Client: Which surface of the target does this nanobody cover?

Consultant: The target is a bacterial DUF6883 domain-containing protein, and the modelled site lies mostly on its strands, bordered by helices and loops. Structures and outcomes alike come from computer predictions, with nothing measured in a lab.

Client: Here is the target: MKLPNPSKTFIDDNKLAGYSLNVNHDEGKHKARVFKSALNLTIDNIEELKQALLEAVKTYEAILDKANSYGQKYIIDFPLTRDNKTAIVHSVWIVRNDENFPRLVTCYLL

And the starting nanobody: EVQLVESGGGLVQPGRSLTLSCAASGFTSPIRYDGWYRQAPGKQRELVAAILNGQTYYADSVKGRFTISRDNAKNSIYLQMNSLRPEDTALYYCARREISGGEATEVWGQGTQVTVSS

Numbering runs sequentially along each chain, without an antibody scheme. Round one puts aspartate in place of the binder's Tyr57 and lysine in place of Gly102, in the binding loops CDR2 and CDR3. Is the variant expected to bind less well than the start?

Consultant: The start has no reliable pose, so neither old residue has known contacts. Yes, predicted binding is weaker. The variant cannot be placed reliably either, leaving the cause open.

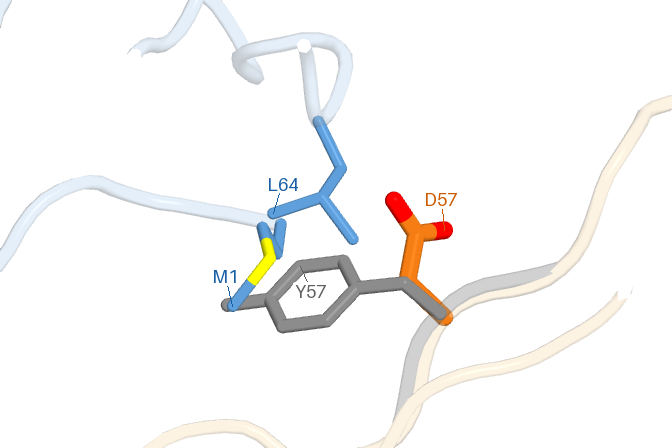
Aspartate in place of Tyr57, with target Met1 and Leu64 and the old binder laid onto the new pose; close-ups show old side chains gray, new ones orange and target residues blue. The close-ups each come from a single predicted structure, whose polar contacts are dashed; the text counts only contacts that most of the models share.

Client: Do arginine in place of Tyr33, in CDR1, and serine in place of Gly101, in CDR3, impair modelled binding?

Consultant: Yes, predicted binding is impaired. With no trustworthy pose before or after, contacts cannot say why. The start remains the running best.

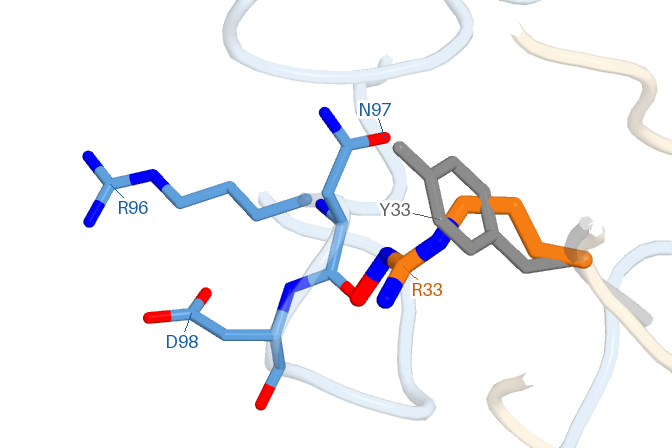
Arginine in place of Tyr33, with target Arg96, Asn97 and Asp98, the old binder laid onto the new pose.

Client: Does computed binding rise with valine alone in place of Tyr33?

Consultant: Yes, it is predicted to rise. A credible pose appears, with Val33 against the target's Asp77 and Leu110. A compact, branched side chain may let the surfaces meet where a bulky ring would not. Val33 is carried forward.

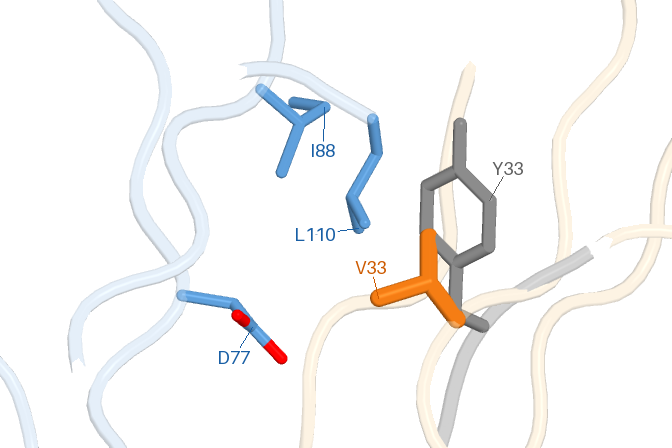
Valine in place of Tyr33, with target Asp77, Ile88 and Leu110.

Client: Ser29, in CDR1, makes no consistent contact with the target. Is phenylalanine in its place an upgrade?

Consultant: No, a predicted downgrade, and the pose becomes uncertain. No lost serine contact explains it; perhaps the large ring disturbs the loop.

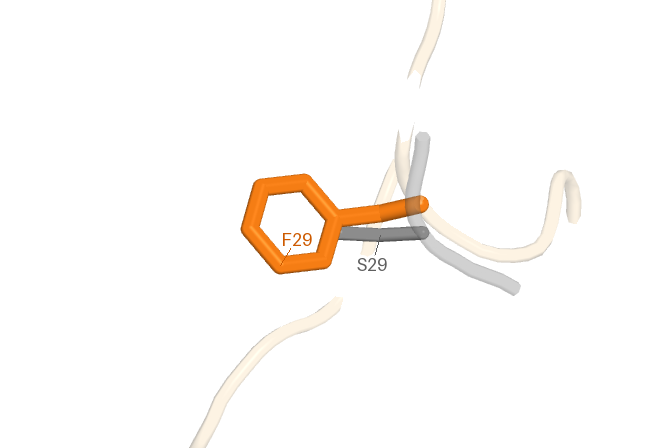
Phenylalanine in place of Ser29, with no target residue near enough to draw.

Client: The binder's Tyr57 rests on target Pro79 and Thr86 and hydrogen-bonds to that threonine. Is binding expected to weaken with phenylalanine in its place?

Consultant: Yes, it is predicted to be much weaker, with no dependable pose. Phenylalanine keeps the ring but lacks the hydroxyl, so this particular design may lean on that hydrogen bond.

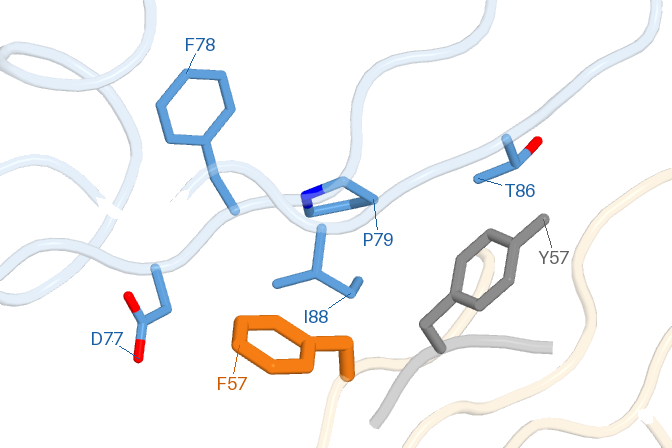
Phenylalanine in place of Tyr57, with target residues including Pro79, Thr86 and Ile88.

Client: Gln55, in CDR2, lies against target Tyr60, while Ala104, in CDR3, makes a backbone hydrogen bond to target Tyr108. Do tryptophan in place of Gln55 and tyrosine in place of Ala104 impair predicted binding?

Consultant: Yes, computed binding is badly impaired, and the binder's placement is unclear. Either large ring could crowd the interface, but their effects cannot be separated.

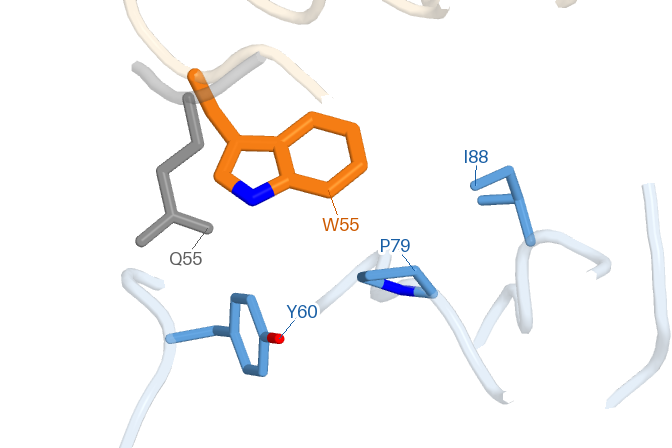
Tryptophan in place of Gln55, laid onto the earlier pose, with target Tyr60, Pro79 and Ile88.

Client: Arg97, in CDR3, leans on target Leu110. Does modelled binding rise with isoleucine in its place?

Consultant: No, it is predicted to fall steeply, and no clear pose remains. Isoleucine might seem a natural partner for leucine, but arginine's reach or charge probably matters here, near the target's acidic Asp77.

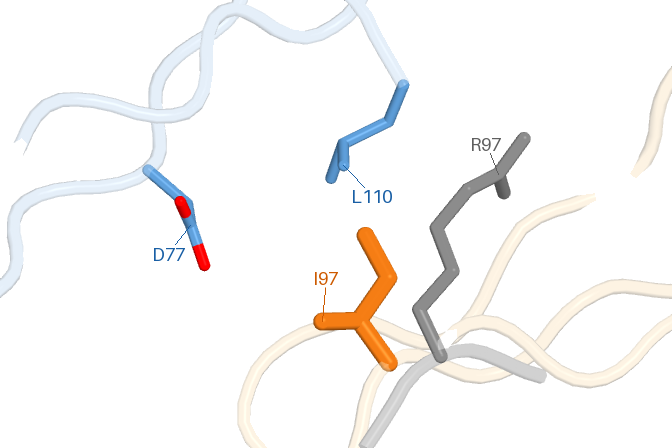
Isoleucine in place of Arg97, with target Asp77 and Leu110.

Client: Val33 meets target Asp77 and Leu110, and Asn53, in CDR2, meets target Ile63. Is methionine in place of Val33, with arginine in place of Asn53, an upgrade?

Consultant: No, a modelled downgrade, without a settled pose. Both replacements are longer and may fit poorly, though neither can be blamed individually.

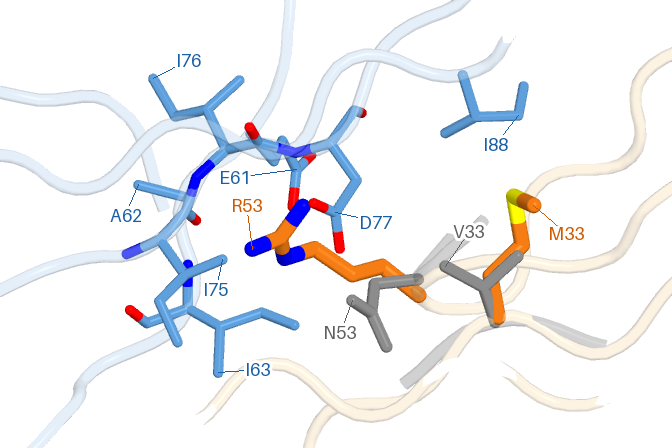
Arginine in place of Asn53 and methionine in place of Val33, laid onto the earlier pose, with target residues including Ile63, Asp77 and Ile88.

Client: Arg32, in CDR1, touches target Ile75 and forms a salt bridge with target Asp77. Glu103, in CDR3, forms another with target Lys31. Is the variant with histidine in place of Arg32 and serine in place of Glu103 expected to bind less well?

Consultant: Yes, predicted binding is far weaker, and the pose is unreliable. Removing both charge pairs is a plausible cause, but each substitution's share is unknown.

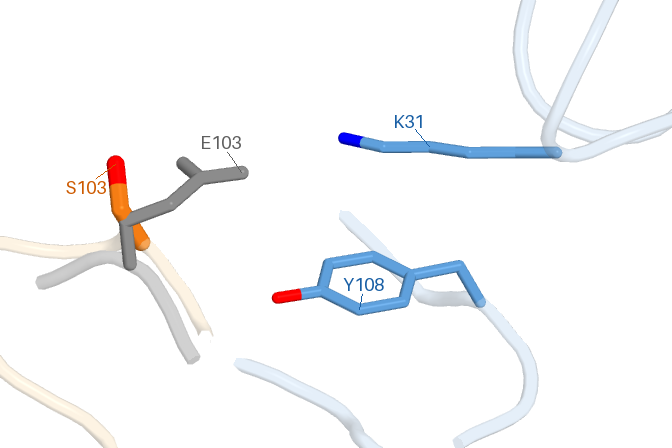
Serine in place of Glu103, laid onto the earlier pose, with target Lys31 and Tyr108.

Client: Does glutamate in place of Arg97, the neighbour of target Leu110, impair computed binding?

Consultant: Yes, predicted binding is severely impaired, with no convincing pose. The target's Asp77 may repel glutamate. Since neutral isoleucine also fares badly, losing arginine itself seems costly.

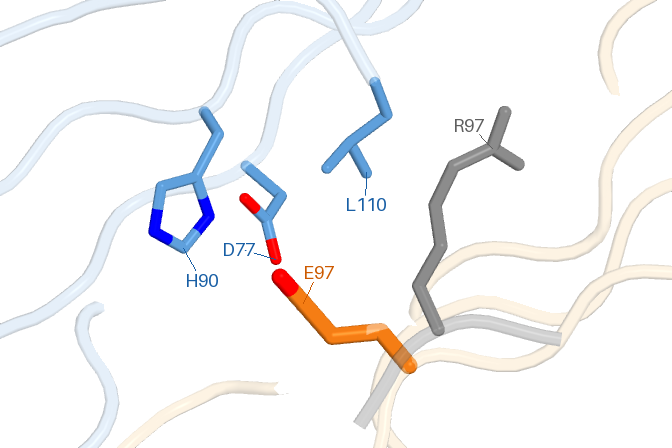
Glutamate in place of Arg97, with target Asp77, His90 and Leu110.

Client: Is binding expected to rise with tyrosine in place of Glu103, the partner of target Lys31?

Consultant: No, it stays about flat in the prediction. The salt bridge goes and the tyrosine only grazes target Tyr108, suggesting that the charge pair is dispensable. The running best keeps glutamate.

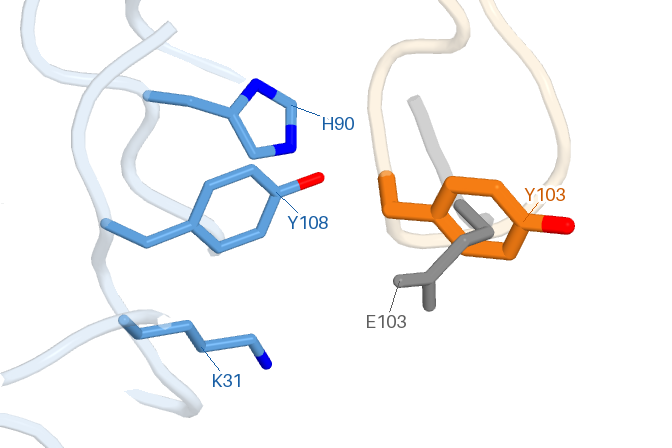
Tyrosine in place of Glu103, with target Lys31, His90 and Tyr108.

Client: Is isoleucine in place of that same salt-bridging Glu103 an upgrade?

Consultant: No, a computed downgrade, with the pose in doubt. Tyrosine gives up the bridge harmlessly, so the trouble may be isoleucine's branched, wholly nonpolar side chain in this loop.

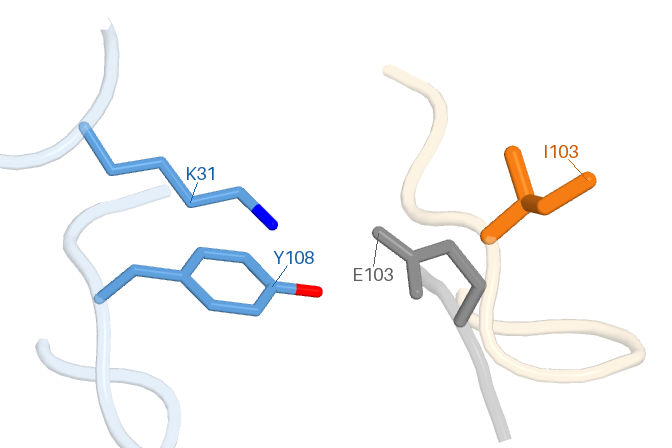
Isoleucine in place of Glu103, with target Lys31 and Tyr108.

Client: Consider methionine in place of Arg32, which contacts target Ile75 and Asp77. Is that variant expected to bind less well than the running best?

Consultant: Yes, modelled binding is weaker, and no firm pose emerges. Methionine is long enough for packing but uncharged, which suggests that arginine's charged tip helps this design.

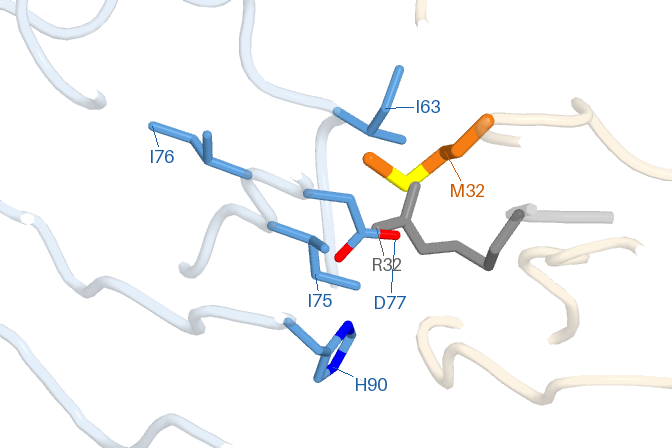
Methionine in place of Arg32, with target residues including Ile63, Ile75 and Asp77.

Client: Glu106, in CDR3, only brushes target Leu110. Does leucine in its place impair modelled binding?

Consultant: No, it greatly improves predicted binding. Leu106 settles against target Leu110. Elsewhere, the binder's Arg97 gains a salt bridge with target Asp77, and its Ala104 now nestles against target His90 and Tyr108. Replacing a charge with a hydrocarbon beside a hydrophobic residue probably seats the whole loop better. Leu106 joins Val33 in the running best.

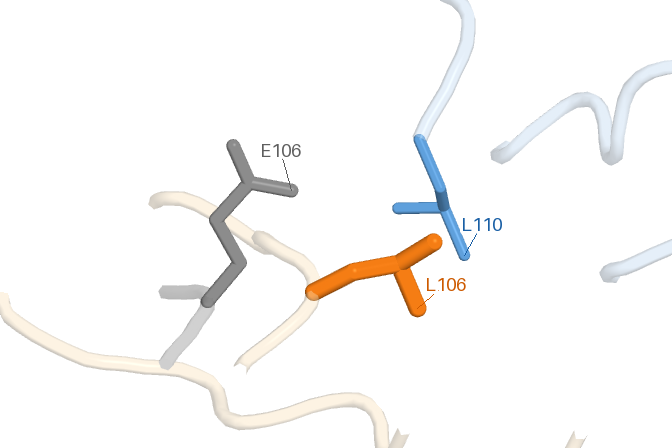
Leucine in place of Glu106, with target Leu110.

Client: Tyr57 still contacts target Pro79 and Thr86, and Glu103 still pairs with target Lys31. Does predicted binding rise with phenylalanine in place of Tyr57 and lysine in place of Glu103?

Consultant: No, modelled binding stays about level, so neither is kept. Phe57 retains the packing without the hydrogen bond, and Lys103 merely skims target Tyr108. The binder's Gln55 also loses a hydrogen bond to the backbone of target Glu61. With Leu106 present, the interface may be secure enough to spare the tyrosine hydroxyl.

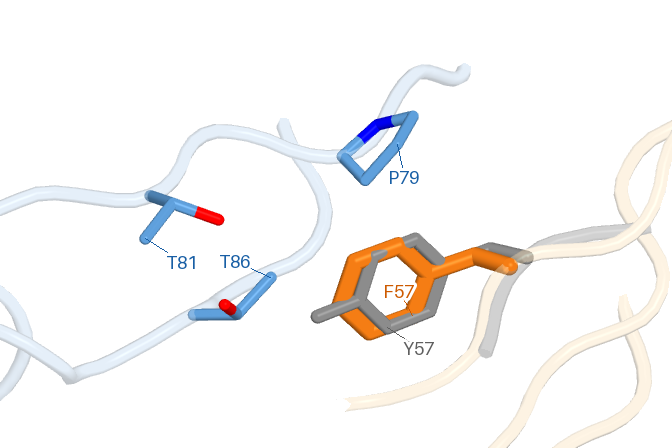
Phenylalanine in place of Tyr57, with target Pro79, Thr81 and Thr86.

Client: Now take phenylalanine in place of that same Tyr57, with tyrosine in place of Thr105, a CDR3 residue in faint contact with target Leu110. Is that an upgrade?

Consultant: Yes, a predicted upgrade, and both are carried forward. Phe57 stays on target Pro79 and Thr86, Tyr105 hardly reaches target Leu110, and the hydrogen bonds to target Thr86 and Glu61 disappear again. These contacts do not explain the gain. The previous round points toward Tyr105, but it is not tried alone.

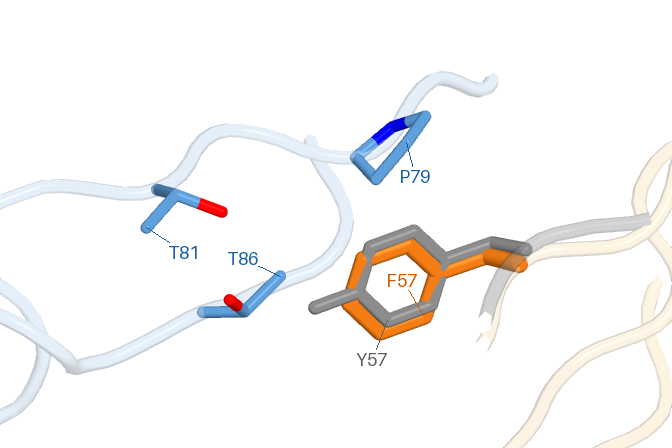
Phenylalanine in place of Tyr57, beside target Pro79, Thr81 and Thr86.

Client: Asn53 touches target Ile63, and Ala104 sits against target His90 and Tyr108. Is binding expected to weaken with lysine in place of Asn53 and tyrosine in place of Ala104?

Consultant: Yes, predicted binding is much weaker. Lys53 reaches target Glu61 and Ile63. Tyr104 keeps the backbone bond to target Tyr108, but its packing shifts to target Ile75 and His90. The binder's Ile31 also takes over from its Arg32 against target Ile63. The ring may be too big for alanine's niche, though lysine could contribute.

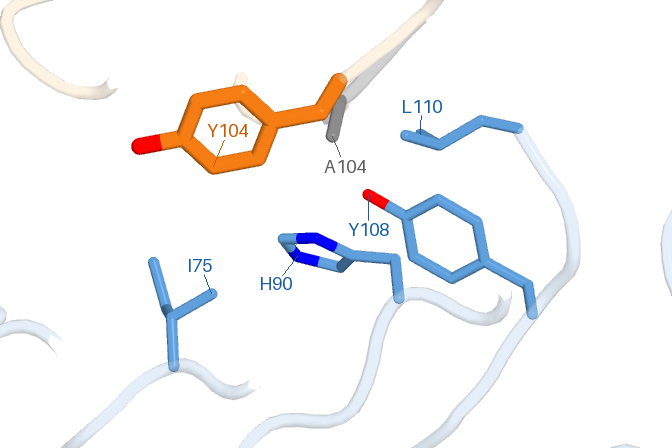
Tyrosine in place of Ala104, with target Ile75, His90, Tyr108 and Leu110.

Client: In the running best, CDR1's Ile31 has no lasting target contact. Does valine in its place impair computed binding?

Consultant: No, predicted binding is left essentially intact. Valine makes no regular contact either, so trimming one carbon probably matters little. Isoleucine stays.

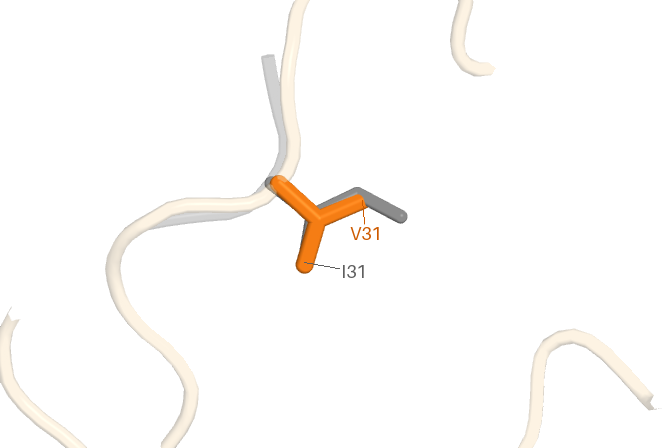
Valine in place of Ile31, with no target residue near enough to draw.

Client: Phe57 covers target Pro79 and Thr86, and Ala104 still meets target His90 and Tyr108. Does predicted binding rise with histidine in place of Phe57 and leucine in place of Ala104?

Consultant: No, it is computed to fall sharply, leaving no reliable pose. Histidine is more polar than phenylalanine, and leucine is bulkier than alanine; either could spoil the fit.

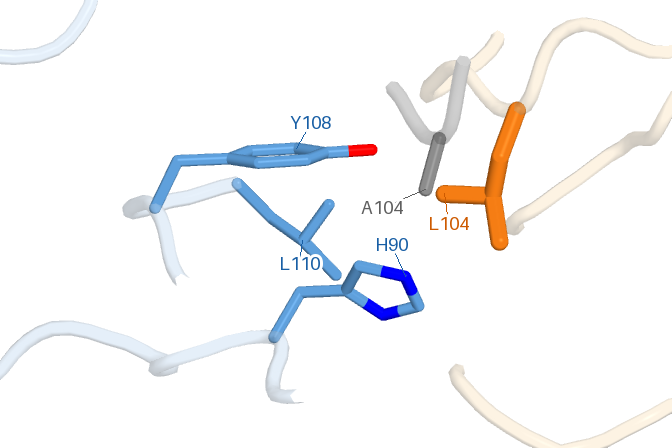
Leucine in place of Ala104, with target His90, Tyr108 and Leu110.

Client: Which design is best overall?

Consultant: The one from round sixteen: EVQLVESGGGLVQPGRSLTLSCAASGFTSPIRVDGWYRQAPGKQRELVAAILNGQTFYADSVKGRFTISRDNAKNSIYLQMNSLRPEDTALYYCARREISGGEAYLVWGQGTQVTVSS

It carries Val33, Phe57, Tyr105 and Leu106. Its interface is confidently modelled, and it is predicted to bind far better than the start.

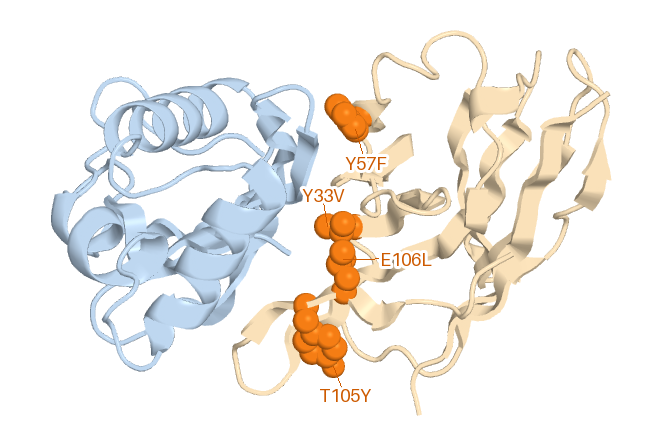
The final complex, target pale blue and binder pale orange, with side chains that differ from the start as orange spheres.

Client: So what does this target want from a binder?

Consultant: The predictions favor well-fitted hydrophobic side chains around target Asp77 and Leu110, with a positive charge for the aspartate. On the binder, that means compact valine at 33, leucine at 106 and arginine at 97, each supported by single substitutions. Arginine also beats methionine at 32, although in the final model it rests on target Ile63 without its earlier salt bridge.

Small Ala104 appears to suit target His90 and Tyr108, and an aromatic ring at 57 suits target Pro79 and Thr86, its hydroxyl expendable only in the designs carrying Leu106. The binder's Asn53 meets target Ile63, while its Glu103 bridge to target Lys31 seems optional. Untested support comes from the binder's Leu52 on target Phe78, Pro79 and Ile88, framework Leu47 on target Ile88, and framework Gln44 hydrogen-bonding to target Lys85.

The predictions disfavor isoleucine or glutamate at binder position 97, phenylalanine at 29 and isoleucine at 103. They also argue against bulk at 104 and long basic side chains at 53, though that evidence comes only from paired substitutions.